Target, an ArsR family transcriptional regulator from Bellilinea: MNYQQLAELFGALANPARLQILFLLVKKPLCVSDLCHCTQRRQAYISQQLMVLRSAGIVEYEKSGWKVCYRLADSWQAEFVRLFFEELYHNHNLNVTHITFR

Starting minibinder: HSKKSKKSQRRMRRLLKEAMREIKEKLKEVIEEVEEEIEEEGEELSEEEVFIKIANKLVKALLPAFLKKVKEEEEEEEEEEEDQ

Backbone model:
């Protein structure tokens, strides 16, 4: 593993919709229909974003009957995403809670 | 020499630590930029929307630096035997 793999990971993260999907999946596994509802996006779009994330090794899916559900993979890429969000969450709670400064 | 895969794993873990350090250093600047943008645009964003905006801006700010390091690392590997 090297800087090339890290850069590819960050390239996969460089999209607001993919970050929103990951923000939801870090909390718990979700089916595609749940992701569409939470993100207010069409299924075709969400499926395209999930394909990018899966190709990058960040998420994986499983079929449960007719549903396709996603979760963070058991991979170093997924571990990094968890650490990345944990760092942002800690600092966000400390510094960015206000909508405006007065 | 012959244990390149194990050396690559240790190198990757070091790179992840360095990436997290760069994230921590850049994060304060990115938060300030996002707060300024929200105030200037008069946006009413949820906590999640603010978080995603910060995350997206941070990733886009750091990606070029990582790509530069990719190029530098490739050059070092090619010249490692010749001290260049």
């Amino acid at each position: 593993m090297n800087y090339q793999q890290l850069a590819e990971l960050f390239g996969a993260l460089a999209n607001p919709a993919r970050l929103q999907i990951l923000f939801l999946l870090v909390k718990k596994p979700l089916c595609v229909s749940d992701l569409c509802h939470c993100t207010q996006r069409r299924q075709a779009y969400i499926s395209q974003q999930l394909m990018v994330l899966r190709s990058a090794g960040i998420v994986e899916y499983e079929k449960s009957g007719w549903k396709v559900c996603y979760r963070l993979a058991d991979s170093w890429q997924a571990e990094f995403v968890r650490l990345f969000f944990e760092e942002l969450y800690h600092n966000h709670n400390l510094n960015v809670t206000h909508i405006t400064f007065r | 020499h012959s244990k390149k895969s194990k050396k690559s794993q240790r190198r990757m873990r070091r790179l992840l630590k360095e990436a997290m350090r760069e994230i921590k250093e850049k994060l304060k600047e990115v938060i300030e930029e996002v707060e300024e943008e929200i105030e200037e645009e008069g946006e009413e964003l949820s906590e999640e929307e603010v978080f995603i905006k910060i995350a997206n801006k941070l990733v886009k700010a750091l990606l070029p630096a990582f790509l530069k390091k990719v190029k530098e690392e490739e050059e070092e590997e090619e010249e490692e035997e010749e001290d260049q």

The site is a largely hydrophobic, helical surface. Binder helix 1 runs past target W76, F80 and E87, helix 2 covers F10, L19, F23 and F84, and both reach Y3. All structures and outcomes here are computed, and no affinity has been measured. Mutations always name binder residues, and a variant replaces the parent, the best design so far, only when predicted to beat it.

Binder E35 grazes target V96, E48 hydrogen-bonds to Q20 and touches F23, and E73 hydrogen-bonds to Y3's backbone. Which binds more strongly, the parent or E35I/E48Y/E73Y?

Prediction: The parent, by far. I35 finds no steady partner, Y48 lies against target Q20, F23 and F101, and Y73 moves to M1. The new packing may not repay the lost hydrogen bonds.

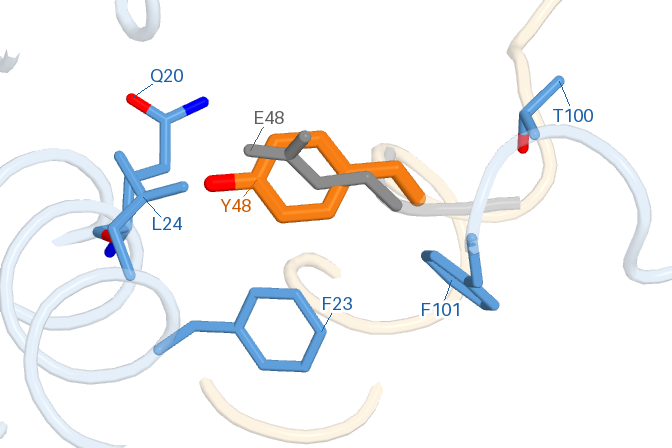
E48Y near target Q20, F23 and F101, with the old side chain gray, the new one orange and target residues blue. Only one of the repeated predictions is pictured each time, with dashes for its possible hydrogen bonds; only those that persist from model to model count as bonds in the text.

Binder I38 brushes target I99, E48 meets Q20 and F23, and I52 rests on P16, L19, Q20 and F23. Weaker or stronger with I38E/E48K/I52Y?

Prediction: Much weaker, with no reliable binding pose. Tyrosine may be too bulky for isoleucine's place, though the charge changes could also matter.

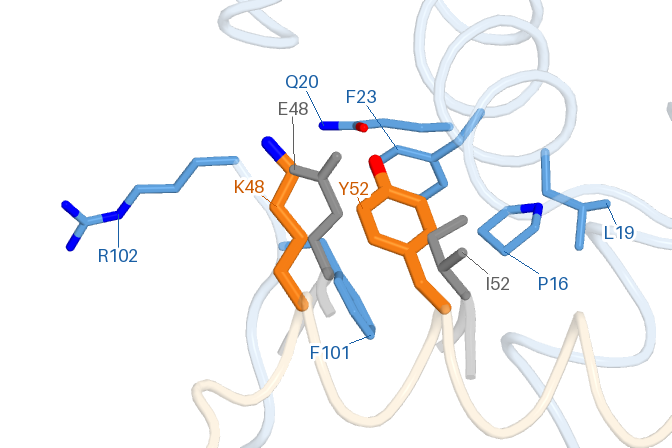
I52Y and E48K near target P16, L19, Q20 and F23.

Besides I52 on its patch around target L19, binder L63 covers A7 and F10, and F66 covers L6 and F10. What happens with I52E/L63A/F66Y?

Prediction: Binding gets far weaker, and the binder cannot be placed with confidence. Burying a charge at 52 is a plausible cause, as is disturbing the packing around target F10.

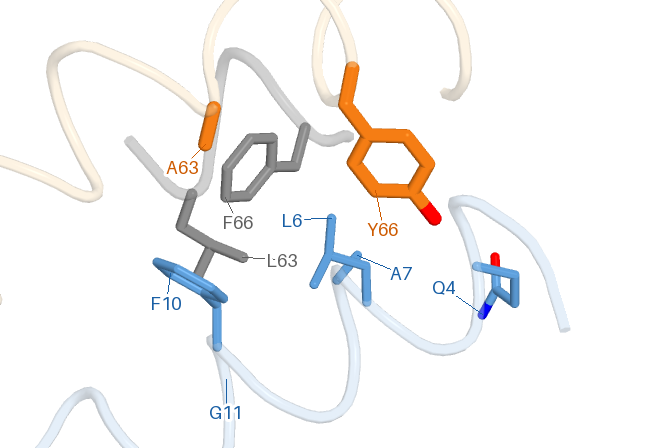
F66Y and L63A, laid onto the parent's pose, near target L6, A7 and F10.

Binder L63 sits on target A7 and F10, and E73 holds Y3's backbone. How does L63T/E73L rank against the parent?

Prediction: The parent binds more strongly. T63 keeps only target F10, and L73 has no lasting contact. Threonine's hydroxyl may suit this nonpolar spot poorly.

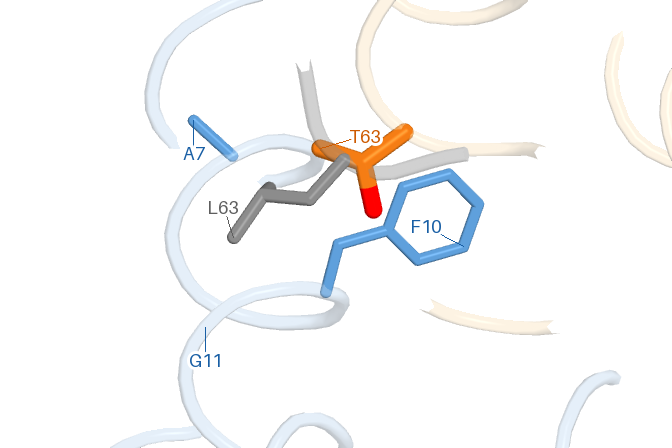
L63T beside target A7, F10 and G11.

Binder S8 skims target M1, L15 touches N2 and Y3, and A55 faces L19 and F84. Weaker or stronger with S8T/L15T/A55E?

Prediction: Much weaker, and no dependable pose emerges. The likeliest problem is a carboxylate pushed between hydrophobic side chains at 55, although it is not tested alone.

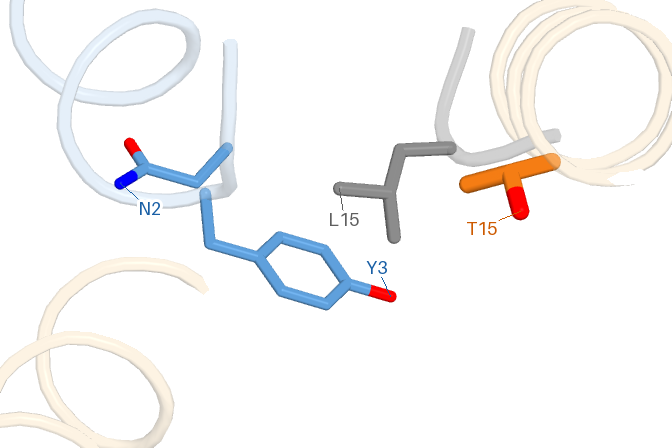
L15T, laid onto the parent's pose, near target N2 and Y3.

Again, binder L63 contacts target A7 and F10, and E73 bonds to Y3. What happens if we go with L63V/E73Q?

Prediction: Binding improves, making this the new parent. V63 keeps target F10, Q73 has no steady partner, and binder L67 gains L6 and F10. Valine offers threonine's shape without the hydroxyl, which may help, but the contacts do not clearly explain the gain.

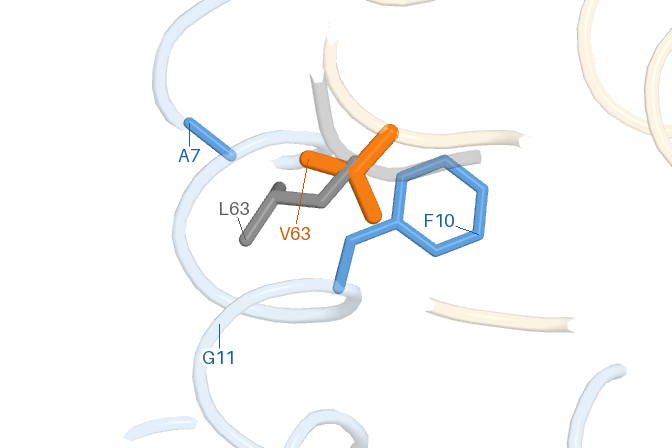
L63V beside target A7, F10 and G11.

Binder L16 leans on target W76 and F80, while E48 still bonds to Q20 beside F23. Which binds more strongly, the parent or L16K/E48L?

Prediction: The parent, by a wide margin. The variant has no trustworthy pose, so there are no contacts to show which mutation is responsible, or whether it takes both.

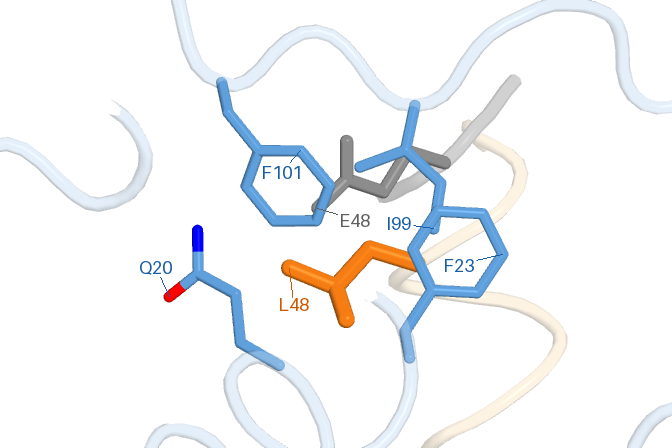
E48L near target Q20, F23 and F101.

Binder M12 touches target N2, Q5, L6 and W76, K24 meets E87, and V70 covers Y3 and L6. Weaker or stronger with M12Y/K24R/V70G?

Prediction: Neither. The pose shifts, Y12 settles on target M1 and F80, R24 forms a salt bridge with E87, and G70 hardly reaches Y3. Gains and losses may cancel.

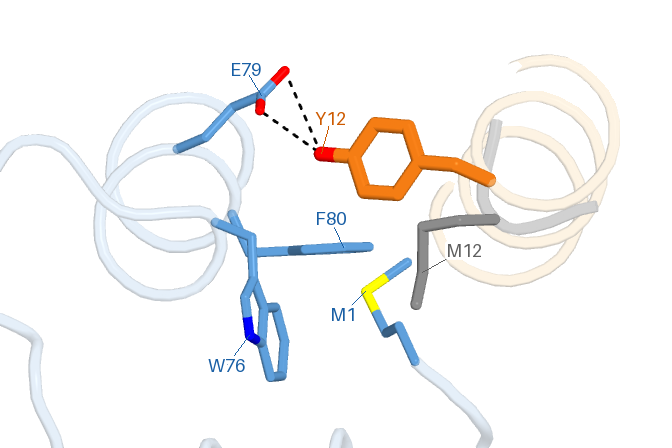
M12Y near target M1, W76 and F80, with the old binder laid onto the new pose.

Binder E48 contacts target Q20 and F23, and V59 sits against L13, A14 and F84. What does E48L/V59A do to binding?

Prediction: It improves, and both mutations carry forward. L48 gives up the hydrogen bond but stays on target F23, a natural partner for leucine. A59 keeps L13 and A14, and its smaller size may let the helix seat better. Evidently E48L can be accommodated, at least in this company.

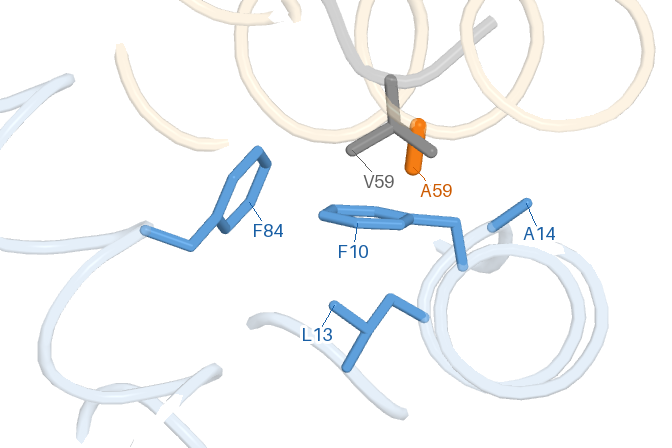
V59A among target F10, L13, A14 and F84.

Binder N56 hydrogen-bonds to target N15's backbone and touches P16 and L19, while V70 rests on Y3 and Q4. How does N56A/V70G rank against the parent?

Prediction: They look equivalent. A56 retains only target P16, and G70 just grazes Y3. The contacts do not reveal why these losses cost so little.

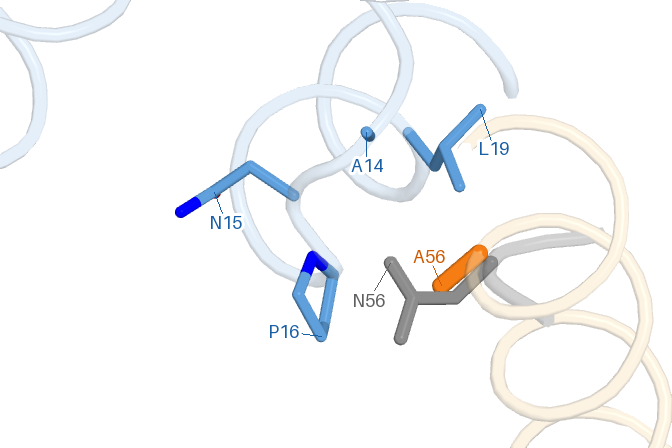
N56A near target N15, P16 and L19.

Binder M20 lies on target F80 and E87, whereas K26 and E36 have no regular partners. Weaker or stronger with M20R/K26F/E36K?

Prediction: Much weaker. The pose shifts, R20 only brushes target L83 and E86, and binder L15 loses M1, N2 and Y3. F26 and K36 still make no steady contact, but might affect how the helices sit, so blame is hard to assign.

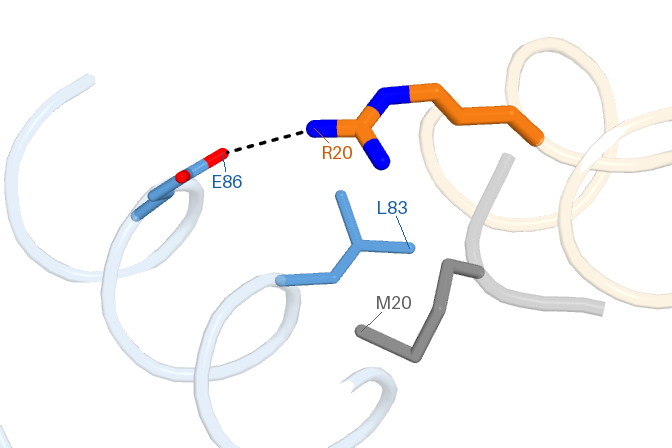
M20R near target L83 and E86, with the old binder laid onto the new pose.

Binder L67 touches target A7, and Q73 now touches Y3. What happens with L67K/Q73E?

Prediction: Binding is roughly unchanged. K67 barely reaches target A7, and E73 stays on Y3. Both probably lie near the rim, where water can accommodate a charge.

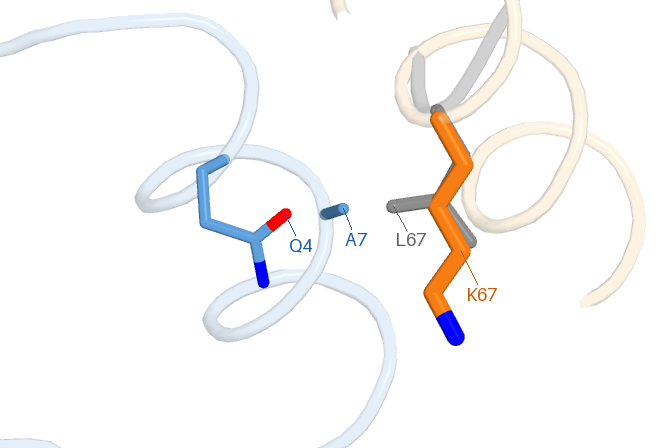
L67K near target Q4 and A7.

Binder A19 faces target F80, L62 faces F10, and K69 lies along Y3. Which binds more strongly, the parent or A19K/L62Q/K69R?

Prediction: The parent, by far, as the variant finds no convincing pose. Setting lysine and glutamine against phenylalanine rings probably disrupts the hydrophobic core, while K69R is chemically milder.

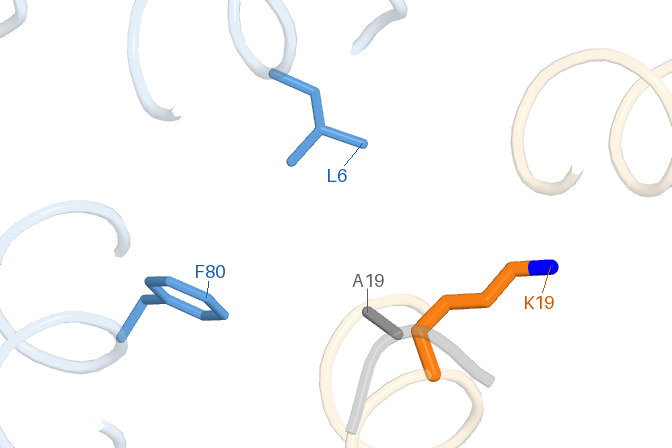
A19K near target L6 and F80.

Binder M20 contacts target F80 and E87, K24 also meets E87, and I31 grazes N91. Weaker or stronger with M20R/K24R/I31Q?

Prediction: Stronger, so this becomes the parent. Both arginines form salt bridges with target E87, R20 also lies against L83, and Q31 hydrogen-bonds to N91's backbone. Matching this polar edge probably helps. Since M20R and K24R each appeared earlier without a gain, the combination or Q31 may be what counts.

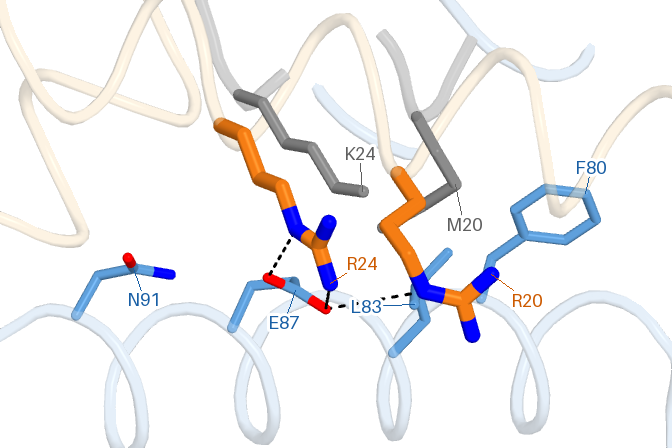
M20R and K24R near target L83, E87 and N91.

Binder S8 has no steady partner, and L16 rests on target F80. What happens if we go with S8G/L16K?

Prediction: Very little. G8 stays unengaged, while K16 runs along target F80 and L83 to a salt bridge with E79. Lysine's carbon chain seems to stand in for leucine, so the earlier loss with L16K/E48L probably depended on context.

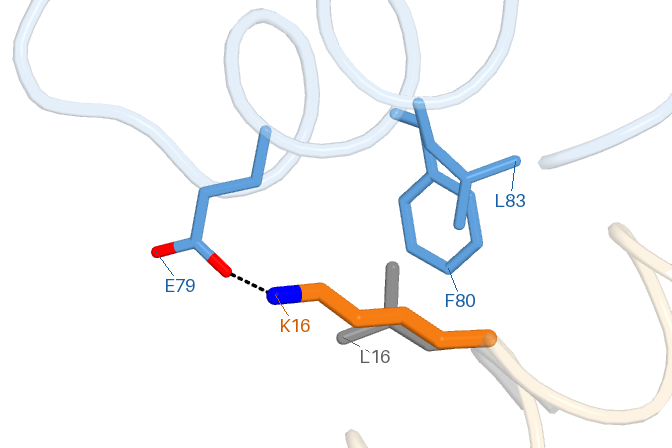
L16K beside target E79, F80 and L83.

Binder R11 hydrogen-bonds to target M1's backbone, and M12 touches M1, W76, E79 and F80. How does R11L/M12Y rank against the parent?

Prediction: About level. L11 lets go of the target, while Y12 keeps methionine's partners and adds a hydrogen bond to E79. One bond may offset the other.

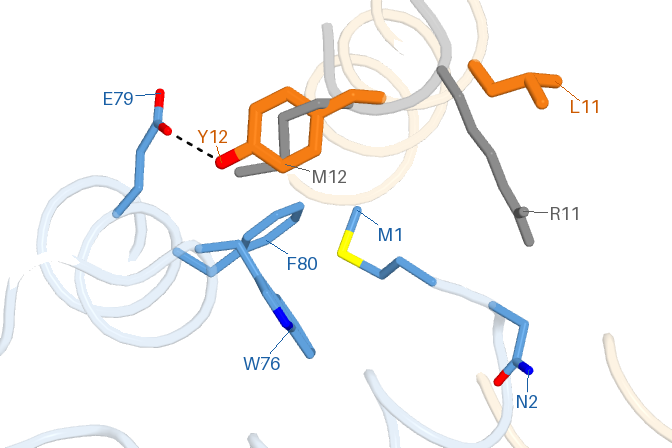
M12Y and R11L near target M1, W76, E79 and F80.

Binder A19 sits on target F80, and N56 bonds to N15's backbone beside P16 and L19. Weaker or stronger with A19T/N56A?

Prediction: Much weaker. T19 still meets target F80, but A56 only skims L19, and binder M12 loses E79 and F80. Threonine may crowd helix 1, or the lost hydrogen bond may matter more in this parent.

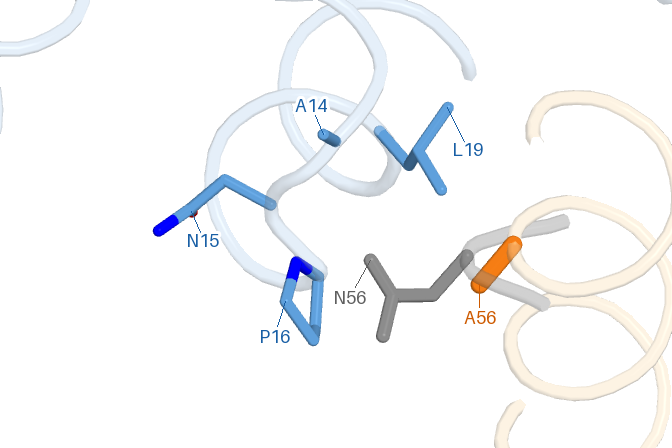
N56A near target N15, P16 and L19.

Binder R24 pairs with target E87, and A55 nestles against L19, F84 and L88. What happens with R24Y/A55L?

Prediction: Binding gets far weaker. Y24 trades the salt bridge for a hydrogen bond to target E87. L55 adds F85, yet binder E18 loses Y3. The larger side chain at 55 may wedge the binder out of position, and the lost charge pair could contribute.

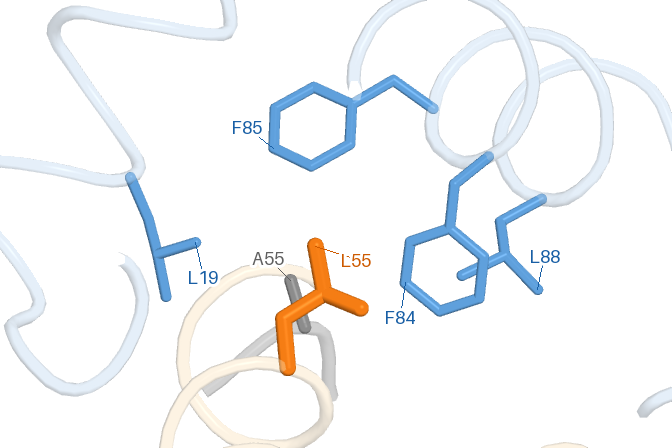
A55L among target L19, F84, F85 and L88.

Binder N56 holds target N15's backbone, and Q73 touches Y3. Which binds more strongly, the parent or N56A/Q73E?

Prediction: The parent, by a large margin. A56 hardly reaches target L19, and E73 leaves Y3. Both variants of this parent carrying N56A fare badly, suggesting that it relies on the asparagine, although an earlier parent tolerated each of these mutations in other pairings.

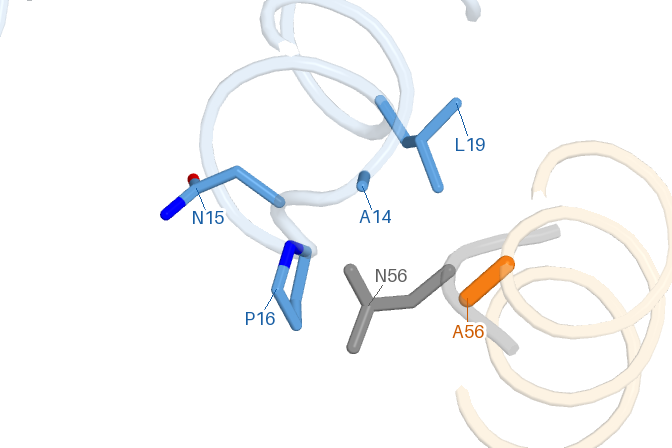
N56A beside target A14, N15, P16 and L19.

The best design carries M20R, K24R, I31Q, E48L, V59A, L63V and E73Q. It has a confidently modelled interface and is predicted to bind far better than the start: HSKKSKKSQRRMRRLLKEARREIREKLKEVQEEVEEEIEEEGEELSELEVFIKIANKLAKALVPAFLKKVKEQEEEEEEEEEDQ

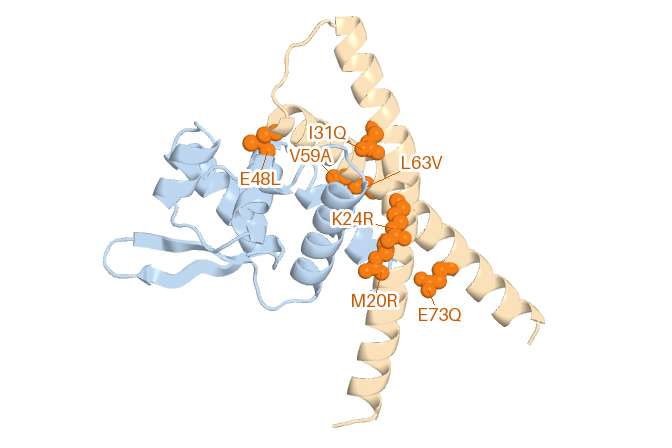
The final complex, with the target pale blue, the binder pale orange and side chains that differ from the start as orange spheres.

So what does this target want? The predictions favor a hydrophobic core on binder helix 2: L48, F51 and I52 over target L19, F23 and their neighbors, L58 on F84, and L62, V63 and F66 around F10. Where the helices come close, they favor alanine, with binder 19 against target F80, 55 against L19 and F84, and 59 against L13 and A14.

At the edges, they favor polar partners: binder R20 and R24 for target E87, and Q31 and N56 for the backbones of N91 and N15. Binder positions 12, 16, 67 and 70 look more forgiving. They argue against charge or extra bulk at 19, 52 and 55, and against polar groups facing target F10. Because every variant combines mutations, these preferences remain inferences, and a mutation's predicted effect can change with its surroundings.